# Tuning a minibinder against a YraN family protein

The target is a YraN family protein from Membranihabitans: MVKLSTYELGQKGERIAAAYLRTKGYTIIALNWRQSTLEVDIIAQDQNILVFIEVKYRSDERYGRPAEFITERQMQNLAIAAGHYLEEHKFDGPCRFDVIGIVAKAPPHYSIRHYVDAFFPGW

The starting binder has 84 residues: QTLIELNIYPELIGEEDDELIYRATATLTREDDDESVPDTRKTFTWIVRVPKSALGSGSPQFLFDEDGNPAVLVDVDDDVLVVQ

Predicted complex (target, then binder):
Amino acid sequence: MVKLSTYELGQKGERIAAAYLRTKGYTIIALNWRQSTLEVDIIAQDQNILVFIEVKYRSDERYGRPAEFITERQMQNLAIAAGHYLEEHKFDGPCRFDVIGIVAKAPPHYSIRHYVDAFFPGW
Amino acid sequence: QTLIELNIYPELIGEEDDELIYRATATLTREDDDESVPDTRKTFTWIVRVPKSALGSGSPQFLFDEDGNPAVLVDVDDDVLVVQ
């Protein structure tokens, strides 16, 4: 039996988000994609749309909603990383930026909030 | 902009020799900034049997399987399994 190492990626929130996206019909292209200082939590494909996804995970609602903490700097960094990915892979189709917020309440309850097309980078 | 919210509320309802029996309820809502797109809300309820050996002292994660059916993810010896 071939071992899968997905749960060794270390981030519970990203694991939950990836599972959620698969049930919505997305194809996961990369988890924790990195190039130099550039990072993208999840790169996925929704039919013909390439989606760059930021995942926010919190164990408690006391800190506000996860998606509400993405800063303009974080948005700019994600857009820059996406630009490099698109250029390297010569992708010229449509793309989109999403945010997924996950709140792990008293186990085993989860709340997932998926902001589709959460921001536009101004390209 | 579209907001999709999923809440999963598992409830332990029974126990057999080697399984725990849960009733899971999930609500899925969709809201759009475009007021011409109506909001939607769907509720799902299902029964899931989770082997006690798969849980150890942890809690199961109630998600969806590859076919979009509600399911439970459990870790067994460094493997991720879907239990329905």

The site combines a target strand, H109 to V116, with a helix bearing I16, A19, Y20, T23 and K24. The binder's first strand pairs with that target strand through backbone hydrogen bonds from T2, I4, L6 and I8.

Every structure and outcome here is computed, not measured. Each round makes substitutions in the template, meaning the best design so far.

## Round 1: P10R/L28N

Does P10R/L28N improve complementarity with the target? No, predicted binding worsens. Binder P10 originally rests against target P108, while binder L28 grazes target K24. The variant has no reliable pose, so its contacts cannot tell us which substitution matters. The starting design remains the template.

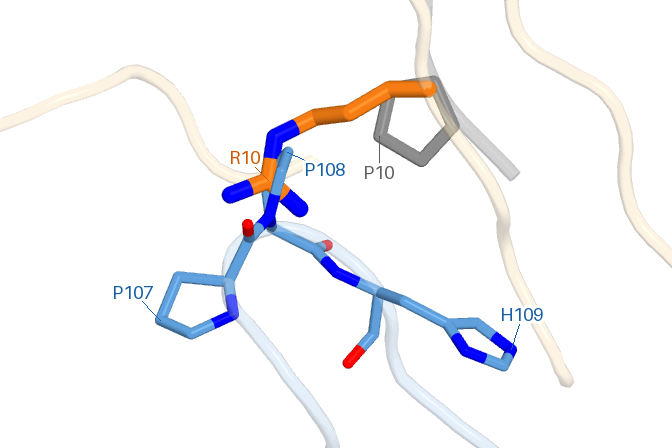
P10R overlaid on the earlier pose near target P107, P108 and H109, with the old side chain gray, the new one orange and target residues blue. In every panel, a dashed line is a polar contact in that particular model; the text counts only contacts that most of the models share.

## Round 2: I8S

Does I8S help or hurt? It hurts predicted binding and is dropped. Binder I8 shares a backbone hydrogen bond with target Y110, but the serine variant cannot be placed with confidence. Serine can make the same bond, so the loss may reflect isoleucine's hydrophobic bulk or its preference for strands.

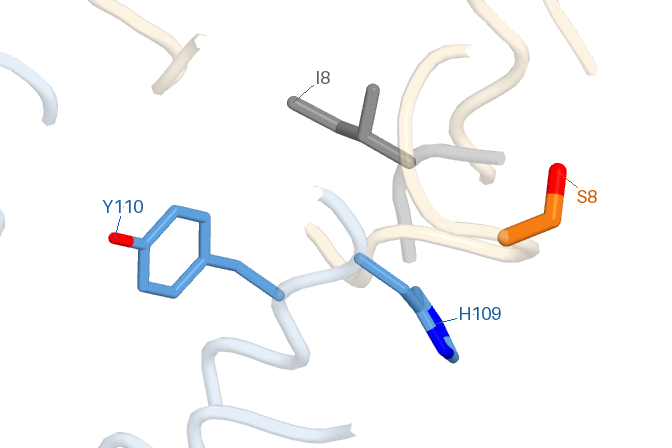
I8S overlaid on the earlier pose, beside target H109 and Y110.

## Round 3: L6A

Would swapping the template for L6A improve our hit? No, it is a predicted setback, and leucine stays. Binder L6 both hydrogen-bonds to the backbone of target I112 and nestles against that residue. Alanine yields no dependable pose, perhaps because a methyl group leaves too little nonpolar support for the paired strands.

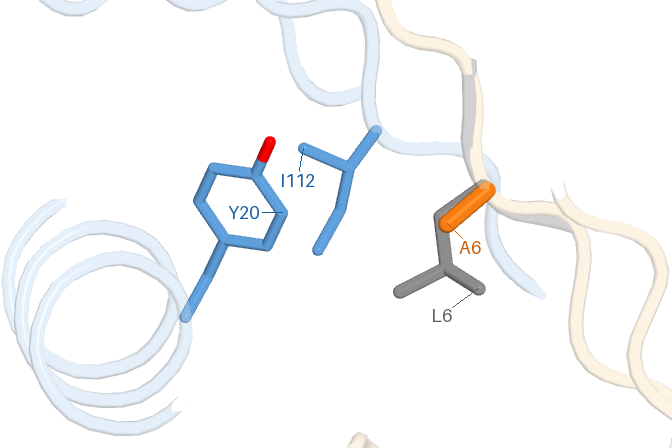
L6A with target Y20 and I112.

## Round 4: F64I

Is F64I positive, negative or null for affinity? Null, most likely, by prediction, so the template stands. Either side chain on the binder's fourth strand only brushes target T23. As the pose shifts, binder E66 and L73 gain contacts with target T23 and A19, while binder L6 loses its packing against target I112. These changes may cancel.

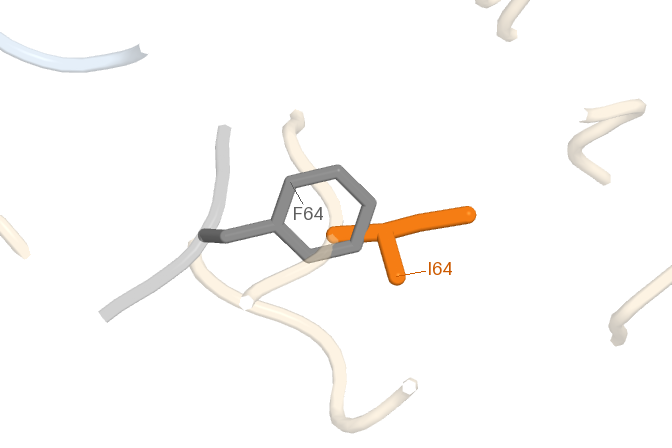
F64I, with the old binder overlaid on the new pose.

## Round 5: Q61F

True or false: Q61F would boost affinity? True, predicted affinity goes up. On the binder's fourth strand, Q61 only skims target K12, I16 and Y110. Phenylalanine settles against the latter two in a shifted pose. An aromatic ring plausibly suits this hydrophobic patch between helix and strand better than a polar amide does. Q61F joins the template.

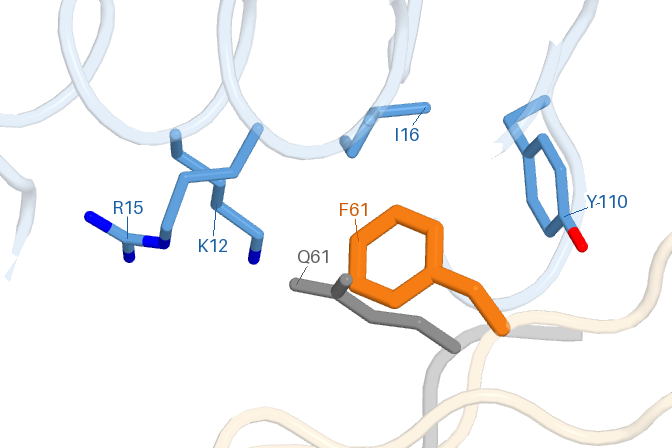
Q61F among target K12, R15, I16 and Y110.

## Round 6: N7D/F61Y

Following N7D/F61Y, how does the binder compare with the template? It is predicted to bind worse, and the pair is discarded. Binder D7 gains a salt bridge to target K105, and binder Y61 retains the packing against target I16 and Y110. Binder Q1, however, loses target A118. Shielding the new charge or hydroxyl from water could be costly, but neither is tested alone.

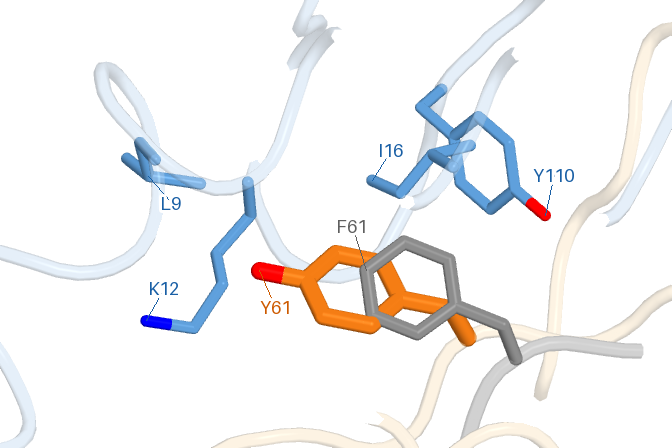
F61Y with target L9, K12, I16 and Y110.

## Round 7: Q1M

Does Q1M improve the fit at the interface? Yes, modelled binding improves. At the binder's N-terminus, glutamine contacts target A118, whereas methionine also reaches target Y115. Its flexible, nonpolar chain probably makes a better partner for that ring. Elsewhere, binder D75 gains a salt bridge to target K12. Q1M is carried forward.

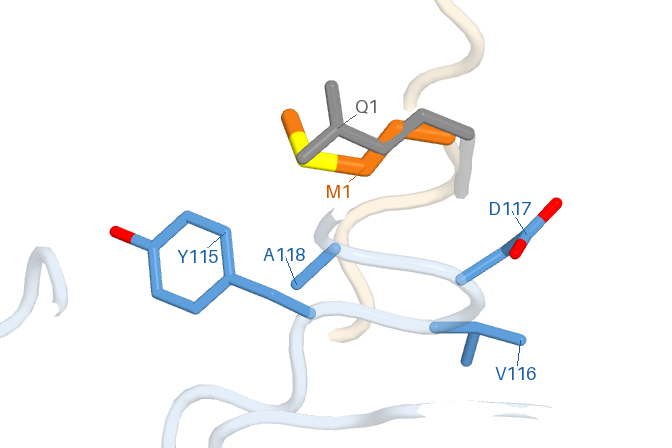
Q1M beside target Y115 through A118.

## Round 8: T29S/A71F

Does T29S/A71F help or hurt? It helps predicted binding, and both substitutions enter the template. On the binder's fifth strand, A71 scarcely reaches target T23, while the larger phenylalanine lies against it. Binder F61 also picks up target I112. Binder position 29 has no stable target contact in either form, making A71F the likelier contributor, though this round cannot separate them.

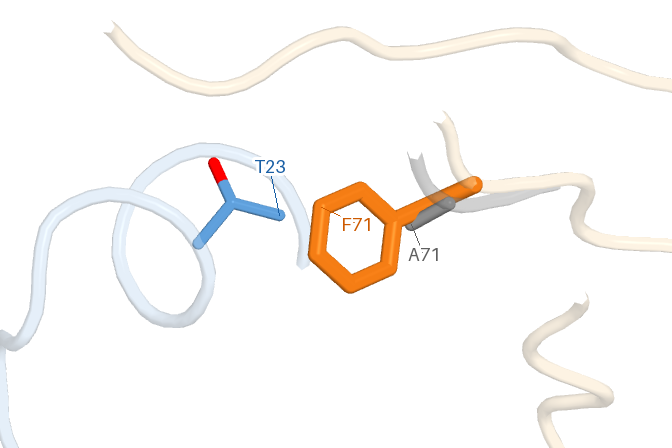
A71F next to target T23.

## Round 9: I8V/L73Y

Would switching to I8V/L73Y improve our hit? No, it is predicted to be a lateral change and is not adopted. Binder V8 preserves isoleucine's backbone bond and packing with target Y110, consistent with a branched hydrophobic residue fitting here. Binder Y73 keeps leucine's contact with target A19 and adds target I16, without a net benefit for the pair.

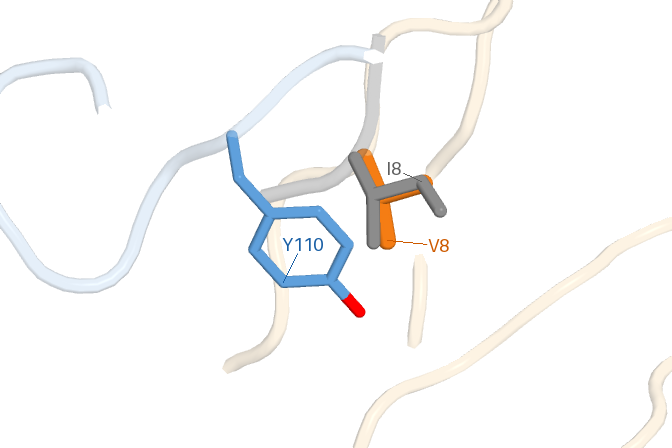
I8V next to target Y110.

## Round 10: F62L

How does F62L rate for affinity: positive, negative or null? Negative, most likely, with a large predicted loss. Binder F62 makes a backbone hydrogen bond to target Y110, which leucine hardly contacts. The pose shifts, binder I8 and P10 lose their packing against that tyrosine, and binder E66 loses its salt bridge to target K24. Phenylalanine may brace this whole region, and it stays.

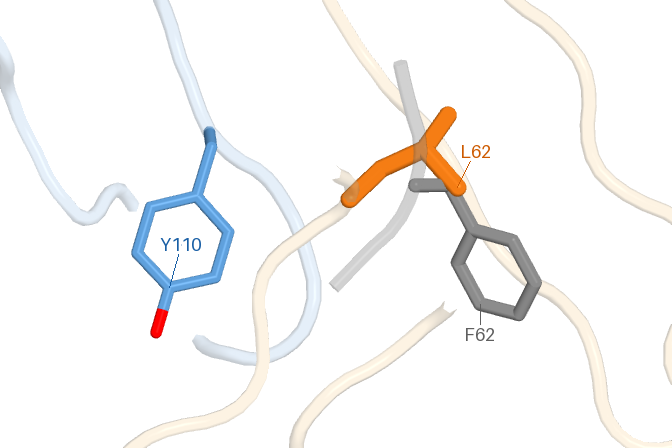
F62L near target Y110.

## Round 11: E5M/P10M

True or false: E5M/P10M would raise affinity? False; computed affinity goes down, so neither is kept. Binder M5 still leans on target R113 but cannot form glutamate's salt bridge. Binder M10 only grazes target P108, where proline fits against both target P108 and Y110. Either loss could contribute.

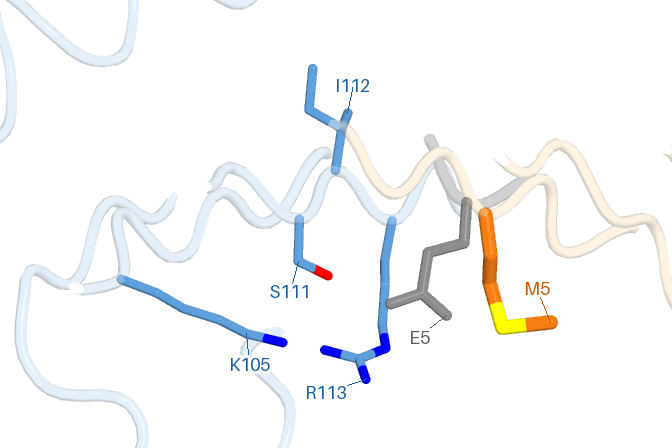
E5M with target K105, S111, I112 and R113.

## Round 12: L20Y

After L20Y, how does binding compare with the template's? It is predicted to be worse, and leucine remains. Neither side chain at this position on the binder's second strand touches the target consistently, so the contacts leave the result unexplained.

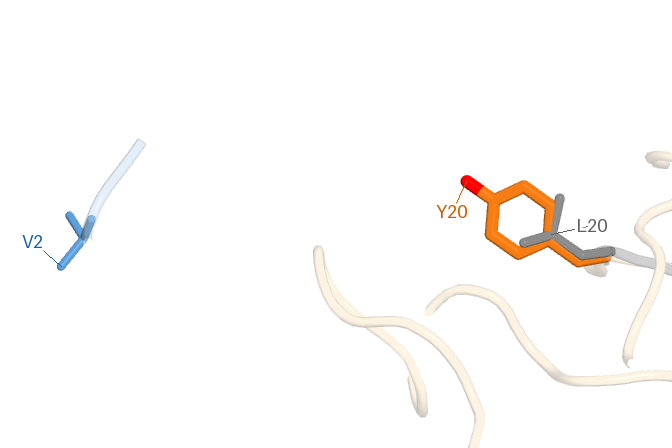
L20Y with target V2.

## Round 13: N7D/V76S

Does N7D/V76S improve complementarity? No, predicted binding worsens sharply, and the template holds. Binder position 7 trades a hydrogen bond to target H109 for a salt bridge to target K105, while binder loop residue S76 newly brushes target R15. Binder P10, F61 and E66 each lose a contact, although others form. Both aspartate variants fare worse, suggesting that this salt bridge offers little, but each carries another substitution.

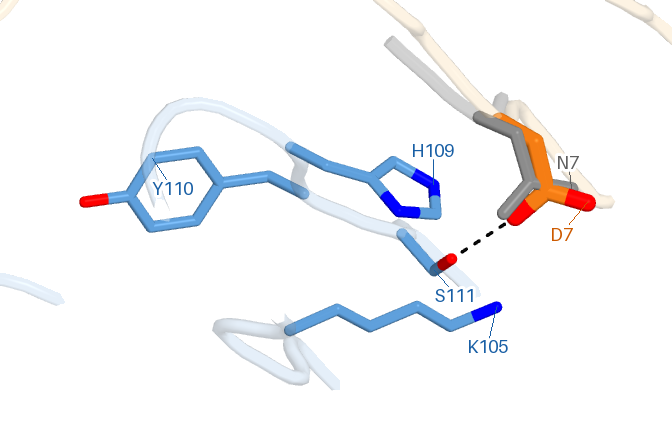
N7D among target K105, H109, Y110 and S111.

## Round 14: L63F/V80L

Does L63F/V80L help or hurt? It hurts predicted binding badly and is set aside. Binder L63 sits against target A19 and Y20. Phenylalanine exchanges the first for target I112, which binder F61 loses as the pose moves. Binder loop residue L80 gains a contact with target R15. The bulkier ring may crowd the interface, though V80L could share the blame.

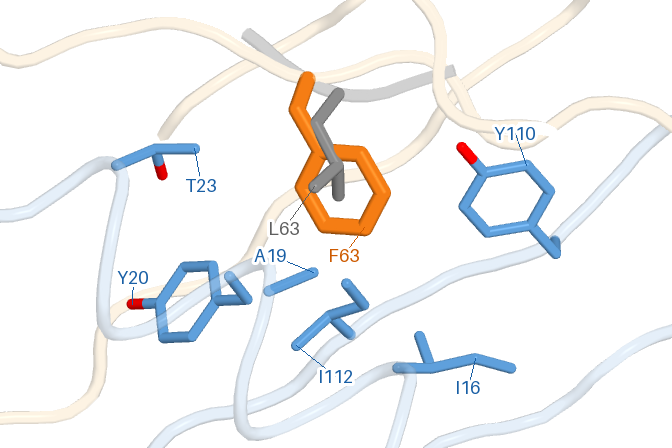
L63F with nearby target residues, including A19, Y20 and I112.

## Round 15: F71L

Would replacing the template with F71L improve our hit? No, the prediction is a setback, so phenylalanine stays. Both side chains meet target T23, so contacts alone do not explain the difference. The broad ring may cover that part of the helix better than leucine or the original alanine.

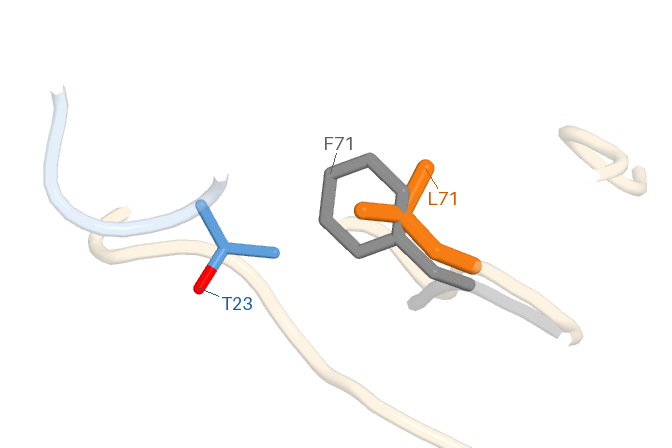
F71L beside target T23.

## Round 16: L6Y/N7L

Is L6Y/N7L positive, negative or null for affinity? Negative, most likely: predicted binding falls steeply, and the pair is dropped. Binder Y6 keeps the backbone bond to target I112 and reaches target Y20. Binder L7 contacts target S111 but gives up asparagine's hydrogen bond to target H109. Excess bulk, the missing bond or both may be responsible.

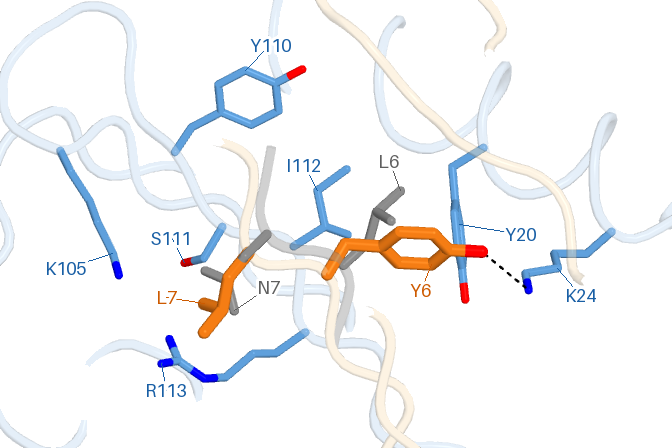
L6Y/N7L with target Y20, K24, K105 and Y110 through R113.

## Round 17: P10L

True or false: P10L would boost affinity? False; predicted affinity drops a long way, and proline is retained. Unlike proline, leucine has a backbone NH, and it gains a backbone bond with target P108. But it loses the packing against target Y110, and in the shifted pose binder N7 and F62 lose their bonds to target H109 and Y110. Proline's rigid ring may keep this region aligned.

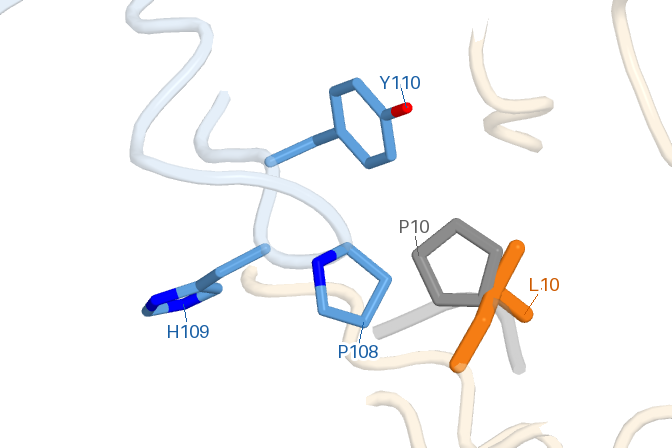
P10L beside target P108, H109 and Y110.

## What this target wants

The best design carries Q1M/T29S/Q61F/A71F and is predicted to bind far better than the start, with a confidently modelled interface: MTLIELNIYPELIGEEDDELIYRATATLSREDDDESVPDTRKTFTWIVRVPKSALGSGSPFFLFDEDGNPFVLVDVDDDVLVVQ

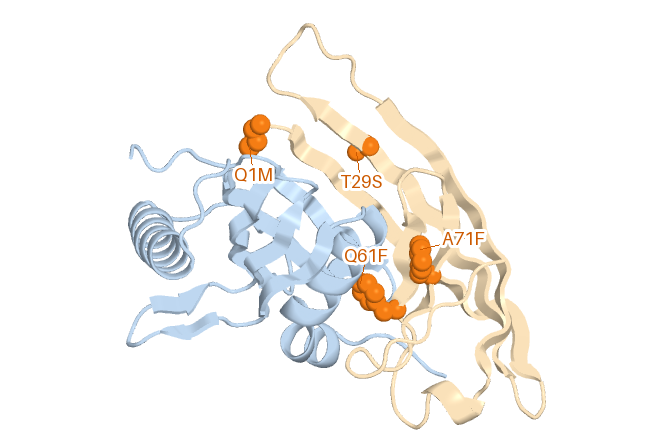
The final complex, with the target pale blue, the binder pale orange and side chains that differ from the start as orange spheres.

The predictions favor a binder strand paired with target Y110 to V116. Along that binder strand, they favor leucine at 6, a branched hydrophobic residue at 8 and proline at 10. Binder E5 and N7 appear worth keeping as polar partners for target R113 and H109, though that evidence comes from paired substitutions.

Around this strand, the predictions favor nonpolar packing: binder M1 against target Y115 and A118, binder F61 against target I16, Y110 and I112, and binder F71 over target T23. They also favor retaining binder F62 and, less certainly, L63.

The changes to avoid are very small side chains at binder positions 6 and 8, leucine in place of the rings at 62 and 71, and replacing P10. In these models, a new salt bridge or hydrogen bond does not reliably pay when established contacts are lost along the way.